# Mutating a minibinder against an Okeania S9 peptidase

The starting design is a 65-residue minibinder that the prediction cannot place reliably on its target, an S9 family peptidase (possibly a single domain) from an unclassified Okeania. All structures and outcomes here come from computed models of the complex and their scoring, not from measurement.

Target: MNFAPDGSMATMVKYNQDGTRSLYIVTNQGEEREVLRTRPYGNILSAEFDPNKRIIYCLLTQVVQKGEEYQEQPYIAAFDLKRNLLRPLVILPNQQKINMDLSPDGLALLFDQIVTISNQEEEEENTKNTRKVSRLWMLPLDSKMPEDNSPWQLQPEELPRTGLNPKWFP

Starting design: DKYETWKFPNMYGDLLFTVDFREDSTPEERIRQLENMIKIAERDGDFRKAYFLAVHLENVEREAN

Folding the sequences together gives this model.
């Protein structure tokens, strides 16, 4: 459950009996309104209001085919409350942990990406030869969201980390 | 005895299940196999597996036309 900045309402994710997930808005008076349901399937991992309660930024999943695989792919989307329209923003790789956080002014989303690094100088191939590191990304939200059904095209930027250097690669 | 293997990992990359078709199987045989797997998944309450199999079945059916 995530509260809007003014505390007047919150997002809530409910698990349905048919395996779908529903996103609800819950008011401080206890009223509930369903705004999104993942038909026929999908997870709702996180949902945050923008400061003006016009958009809910969601971390979702969907099924995609890649070669001879069917993967559950995470992605970030903006739900336009006025138009009842979900806009995909960022496609994420499959990863063990996904975090998303909206800045207090609503002008940026932070998210992480876990990247696997292989050490090829070791002669034994086992799962413990791989390392995972976290990259931090920012999605600028300072452009205007379209007022029609057009995509909202935004460019994520990888954030530099203070003290990081190429020594992370063996 | 050769098989065509389709993989179904979760979003974390863990392999949850596979579908294995004989390489010489017909589209009709693959459809029947998927339909049976879907029935089993629904009986077991595994709605995620049932959905992923249904997406695969739709693709197999589309390619058979």
């Amino acid at each position: 459950m995530n509260f809007a900045p003014d505390g007047s309402m919150a997002t809530m994710v409910k698990y349905n009996q048919d395996g779908t997930r529903s996103l609800y808005i819950v008011t401080n008076q206890g009223e509930e309104r369903e705004v999104l349901r993942t038909r026929p399937y999908g997870n709702i991992l996180s949902a945050e209001f923008d400061p003006n309660k016009r958009i809910i930024y969601c971390l979702l999943t969907q099924v995609v085919q890649k070669g001879e695989e069917y993967q559950e792919q995470p992605y970030i989307a903006a739900f336009d409350l006025k138009r009842n329209l979900l806009r995909p923003l960022v496609i994420l790789p499959n990863q063990q942990k996904i975090n998303m956080d909206l800045s207090p002014d609503g002008l940026a989303l932070l998210f992480d990406q876990i990247v696997t690094i292989s050490n090829q100088e070791e002669e034994e191939e086992n799962t413990k030869n791989t390392r995972k590191v976290s990259r931090l990304w920012m999605l600028p939200l300072d452009s205007k969201m379209p007022e029609d059904n057009s995509p909202w095209q935004l460019q994520p930027e990888e954030l530099p980390r203070t003290g990081l250097n190429p020594k992370w690669f063996p | 005895d050769k098989y065509e293997t389709w993989k179904f990992p979760n979003m974390y990359g863990d392999l949850l299940f596979t579908v294995d078709f004989r390489e010489d199987s017909t589209p009709e045989e693959r459809i029947r196999q998927l339909e049976n797997m879907i029935k089993i998944a629904e009986r077991d309450g595994d709605f995620r597996k049932a959905y992923f199999l249904a997406v695969h079945l739709e693709n197999v059916e589309r390619e058979a036309n």

## Mutant 1

Q: What does valine in place of Phe8, in the binder's first strand, do?

A: Predicted affinity falls. Neither version has a dependable pose, so no contact explains the loss. The start remains the running best.

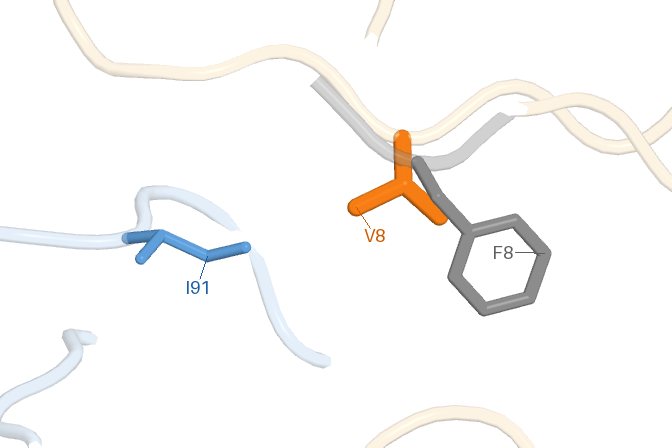
Valine (orange) in place of Phe8 (gray), with target Ile91 (blue) and the old binder overlaid on the new pose. Here and below, any dashes link polar atoms that lie close in one sampled model; the text counts only contacts that most of the models share.

## Mutant 2

Q: How does leucine in place of the binder's loop residue Tyr12 fare?

A: It is inferior by the score. An aromatic ring gives way to a smaller aliphatic group, but both placements are too uncertain to interpret.

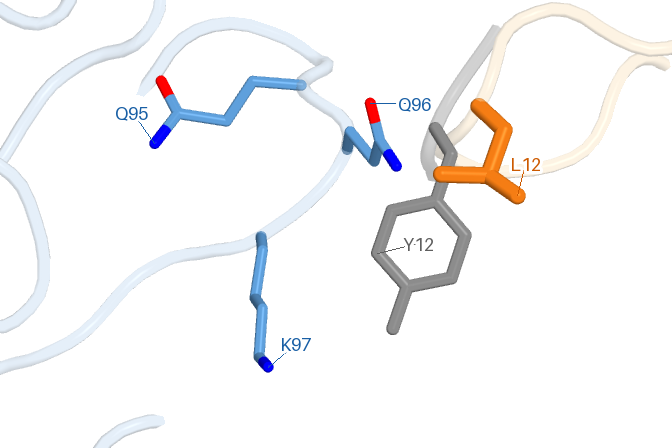
Leucine in place of Tyr12, with target Gln95, Gln96 and Lys97.

## Mutant 3

Q: What about serine in place of Phe52, in the binder's second helix?

A: The result is a predicted loss. Serine removes much hydrophobic surface, though without a settled pose the cause stays unknown.

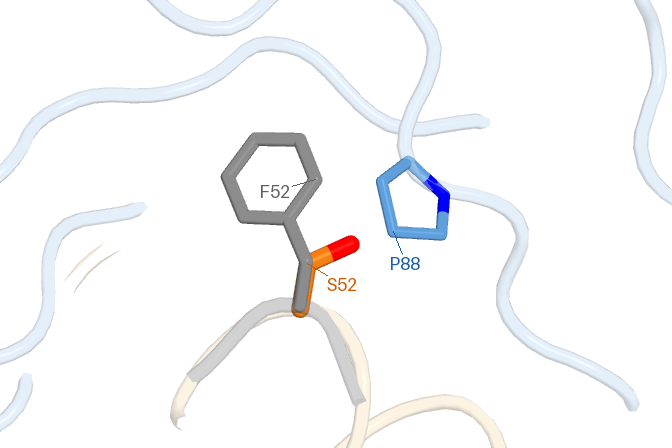
Serine in place of Phe52, with target Pro88 and the old binder overlaid on the new pose.

## Mutant 4

Q: What follows from glutamine in place of Glu4, in the binder's first strand?

A: Predicted binding is essentially unchanged. The neutral amide hydrogen-bonds to target Glu68, but this brings no clear advantage, and the start stays the running best.

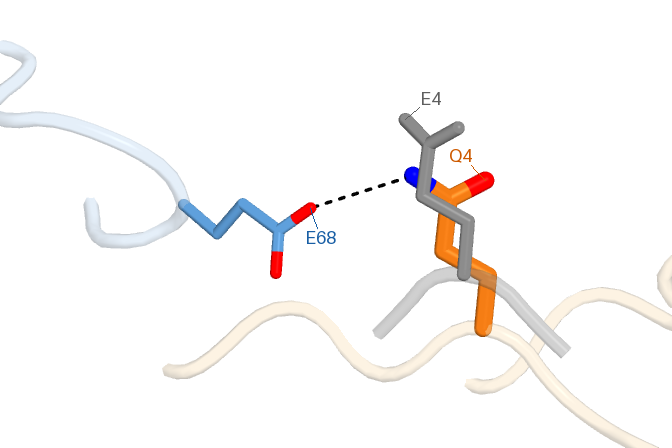
Glutamine in place of Glu4, with target Glu68.

## Mutant 5

Q: How does the same strand respond to tyrosine in place of Pro9?

A: Predicted affinity rises sharply. Where the start had no reliable pose, Tyr9 lies against target Glu69 and Gln71 and makes backbone hydrogen bonds with target Tyr70 and Glu72. Proline lacks a backbone NH, so the mutation probably allows strand pairing as well as adding a ring for packing. This becomes the running best.

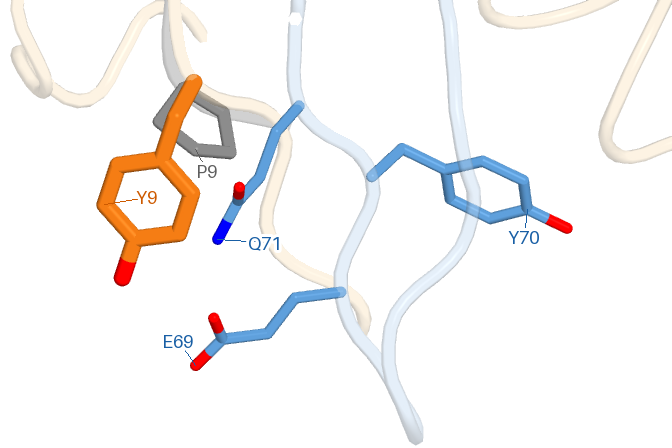
Tyrosine in place of Pro9, with target Glu69, Tyr70 and Gln71.

## Mutant 6

Q: What does arginine in place of Lys7, also in that strand, do?

A: Predicted affinity holds about level. Arginine keeps the positive charge and the backbone hydrogen bond to target Tyr70, adding another to the backbone of target Glu68 without evident benefit. Lysine stays.

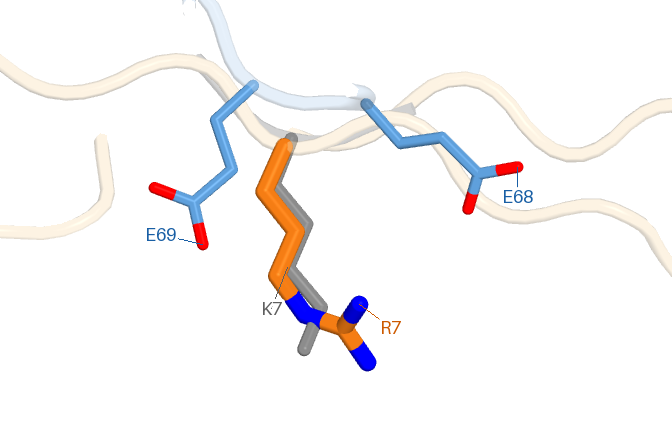
Arginine in place of Lys7, with target Glu68 and Glu69.

## Mutant 7

Q: How does methionine in place of His56, in the binder's second helix, compare?

A: The two are comparable by the score. Histidine both touches and hydrogen-bonds to target Tyr70, whereas methionine only touches it, suggesting that this bond is dispensable. Histidine is retained.

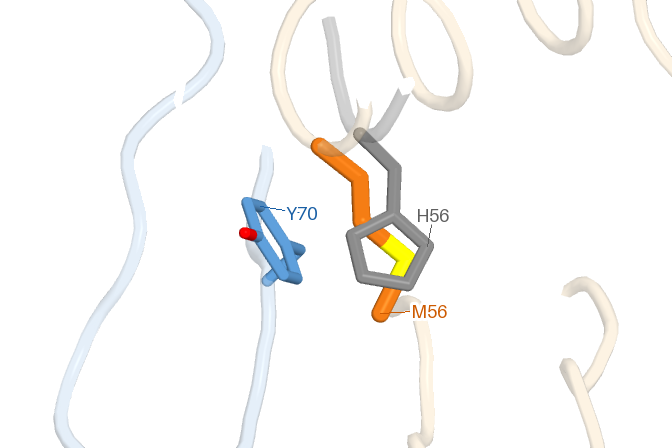
Methionine in place of His56, with target Tyr70.

## Mutant 8

Q: What happens with phenylalanine in place of Tyr51, in the same helix?

A: Predicted affinity decreases. Tyrosine rests on target Pro40, Tyr41 and Val63, while phenylalanine trades the Val63 contact for target Gly19. The hydroxyl may help seat the ring, although it shows no hydrogen bond to the target.

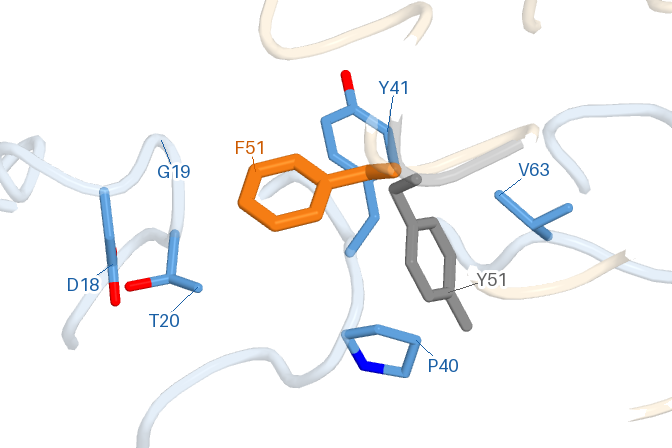
Phenylalanine in place of Tyr51, with target residues including Gly19, Pro40, Tyr41 and Val63.

## Mutant 9

Q: What comes of aspartate in place of the binder's loop residue Asn10?

A: Predicted binding is improved. Both residues make a backbone-mediated hydrogen bond to target Asn94, so the contacts do not explain why the charged one is favored. Aspartate joins Tyr9 in the new running best.

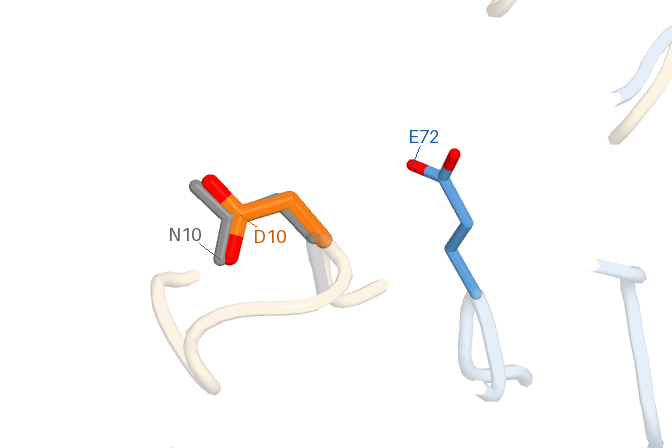
Aspartate in place of Asn10, with target Glu72.

## Mutant 10

Q: How does leucine in place of the binder's Lys7 fare?

A: Predicted binding is reduced. Leucine preserves the backbone bond to target Tyr70 and adds packing against target Glu69. Since arginine is tolerated, a positive charge may suit this acidic stretch of the target, though no salt bridge appears.

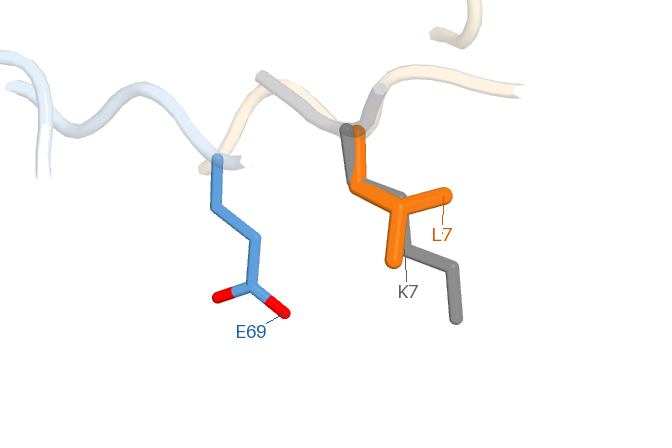
Leucine in place of Lys7, with target Glu69.

## Mutant 11

Q: What does glutamine in place of Glu4 do in the current running best?

A: Predicted affinity scarcely moves. Glutamine removes a negative charge near target Glu68 but only grazes that residue, and binder Val55 loses contact with target Val63. The repulsion may be minor, or its relief offset. Glutamate stays.

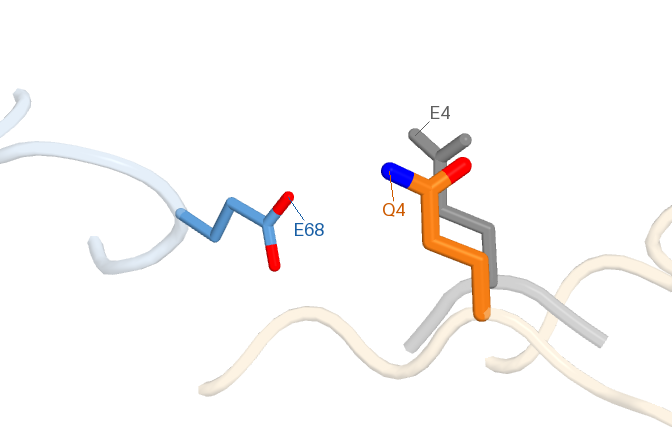
Glutamine in place of Glu4, with target Glu68.

## Mutant 12

Q: What about phenylalanine in place of the binder's Tyr9?

A: There is no clear predicted gain or loss. Packing on target Glu69 and Gln71 persists, as do the backbone bonds, so the hydroxyl seems unnecessary here. The running best keeps tyrosine.

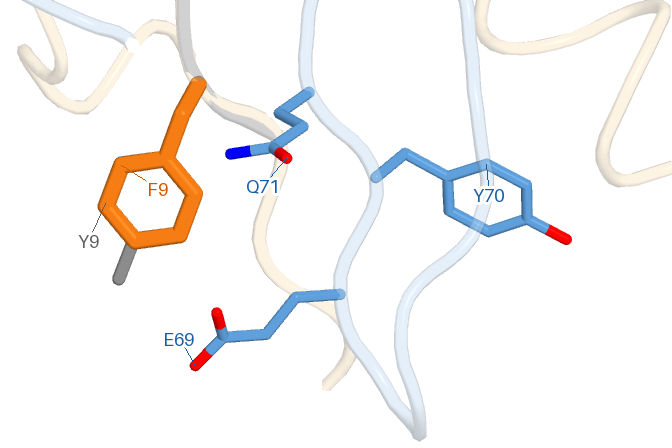
Phenylalanine in place of Tyr9, with target Glu69, Tyr70 and Gln71.

## Mutant 13

Q: How does the binder's loop respond to phenylalanine in place of Met11?

A: Predicted affinity falls. Methionine nestles among target Leu45, Thr61, Glu72 and Ile98, with a backbone bond to target Gln95. Phenylalanine keeps all but Ile98, which binder Tyr12 also stops touching. A rigid ring probably fits this site less well than a flexible chain.

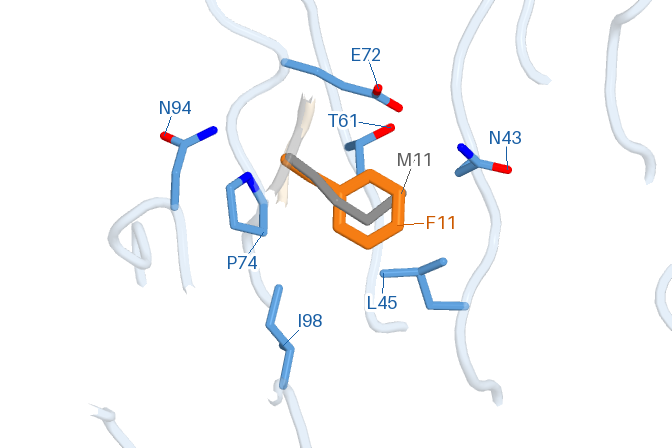
Phenylalanine in place of Met11, with target residues including Leu45, Thr61, Glu72 and Ile98.

## Mutant 14

Q: What follows from glutamine in place of the binder's Tyr12?

A: The mutant is inferior by the score. Tyrosine covers target Gln95, Gln96 and Ile98, whereas glutamine reaches only Gln96, also hydrogen-bonding to its backbone. Binder Met11 shifts from target Thr61 to Pro74. The broad ring seems to matter, consistent with leucine's earlier predicted loss.

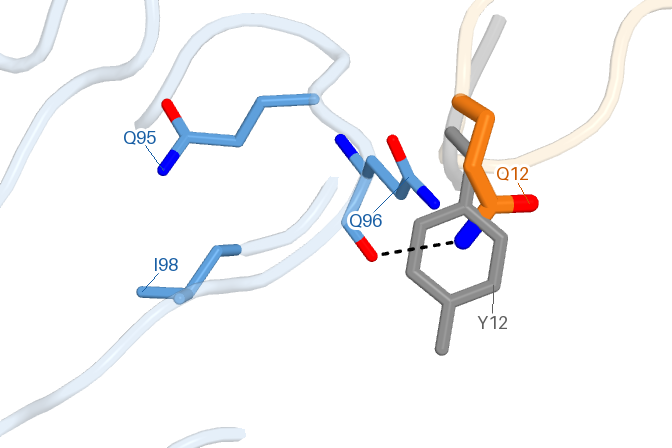
Glutamine in place of Tyr12, with target Gln95, Gln96 and Ile98.

## Mutant 15

Q: What does glutamine in place of the binder's Tyr9 do?

A: Predicted affinity decreases steeply. The backbone bonds survive, glutamine hydrogen-bonds to target Glu69, and binder Trp6 gains contact with target Gln65, but the packing on target Glu69 and Gln71 disappears. Since phenylalanine is tolerated, the ring appears crucial, and backbone pairing alone insufficient.

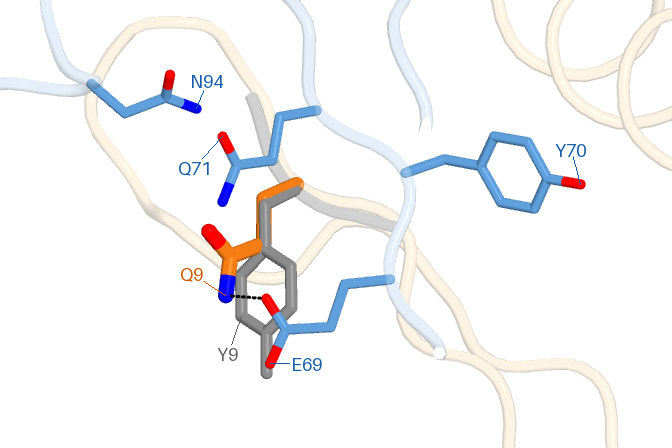
Glutamine in place of Tyr9, with target Glu69, Tyr70, Gln71 and Asn94.

## Mutant 16

Q: How does glutamate in place of the binder's Tyr51 compare?

A: It brings a predicted loss. Glutamate holds on to target Tyr41 but not Pro40 or Val63. Elsewhere, binder Met11, Tyr12 and Phe52 lose packing on target Thr61, Ile98 and Tyr70 respectively. Binder Trp6 newly touches target Gln65, and binder Met11 adds a hydrogen bond to target Glu72. Like phenylalanine, glutamate misses Val63, suggesting that tyrosine's full reach matters.

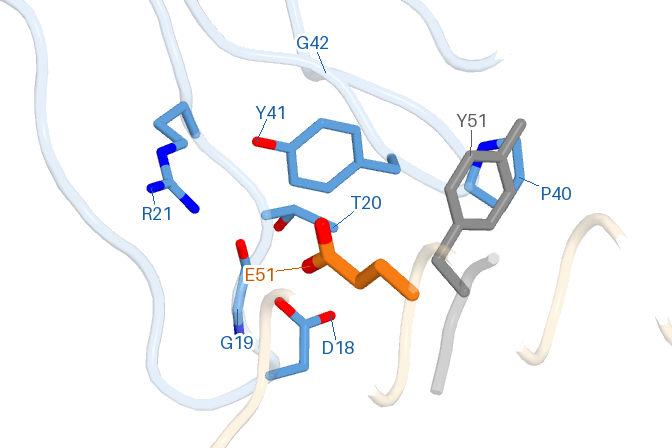
Glutamate in place of Tyr51, with target residues including Gly19, Pro40 and Tyr41.

## What this target wants

The best design overall is mutant 9, carrying tyrosine in place of Pro9 and aspartate in place of Asn10. It is far superior to the start by the score, with a confidently modelled interface.

Final design: DKYETWKFYDMYGDLLFTVDFREDSTPEERIRQLENMIKIAERDGDFRKAYFLAVHLENVEREAN

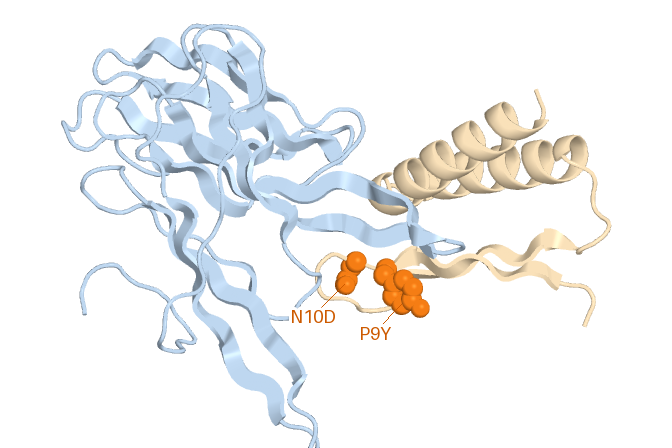
The final complex, with the target pale blue, the binder pale orange and the mutated side chains as orange spheres.

The predictions favor a binder strand that pairs with the target's backbone at Tyr70 and Glu72. Binder position 9 needs an aromatic ring, either tyrosine or phenylalanine, and position 7 prefers lysine or arginine. In the following loop, the favored residues are aspartate at 10, flexible methionine at 11 and tyrosine at 12, the last two both reaching target Ile98.

On the binder's second helix, tyrosine is preferred at 51, spanning target Pro40, Tyr41 and Val63. Binder Trp6, Phe8, Phe52, Val55 and His56 gather around target Tyr70, and binder Arg48 forms a salt bridge with target Glu72, though most of these residues are untested in this pose. Binder positions 4 and 56 tolerate glutamine and methionine respectively.

The predictions argue against proline or glutamine at binder position 9, leucine at 7, phenylalanine at 11, and the tested replacements of Tyr12 and Tyr51. Above all, they discourage trading aromatic packing for a polar side chain, even one that adds a hydrogen bond.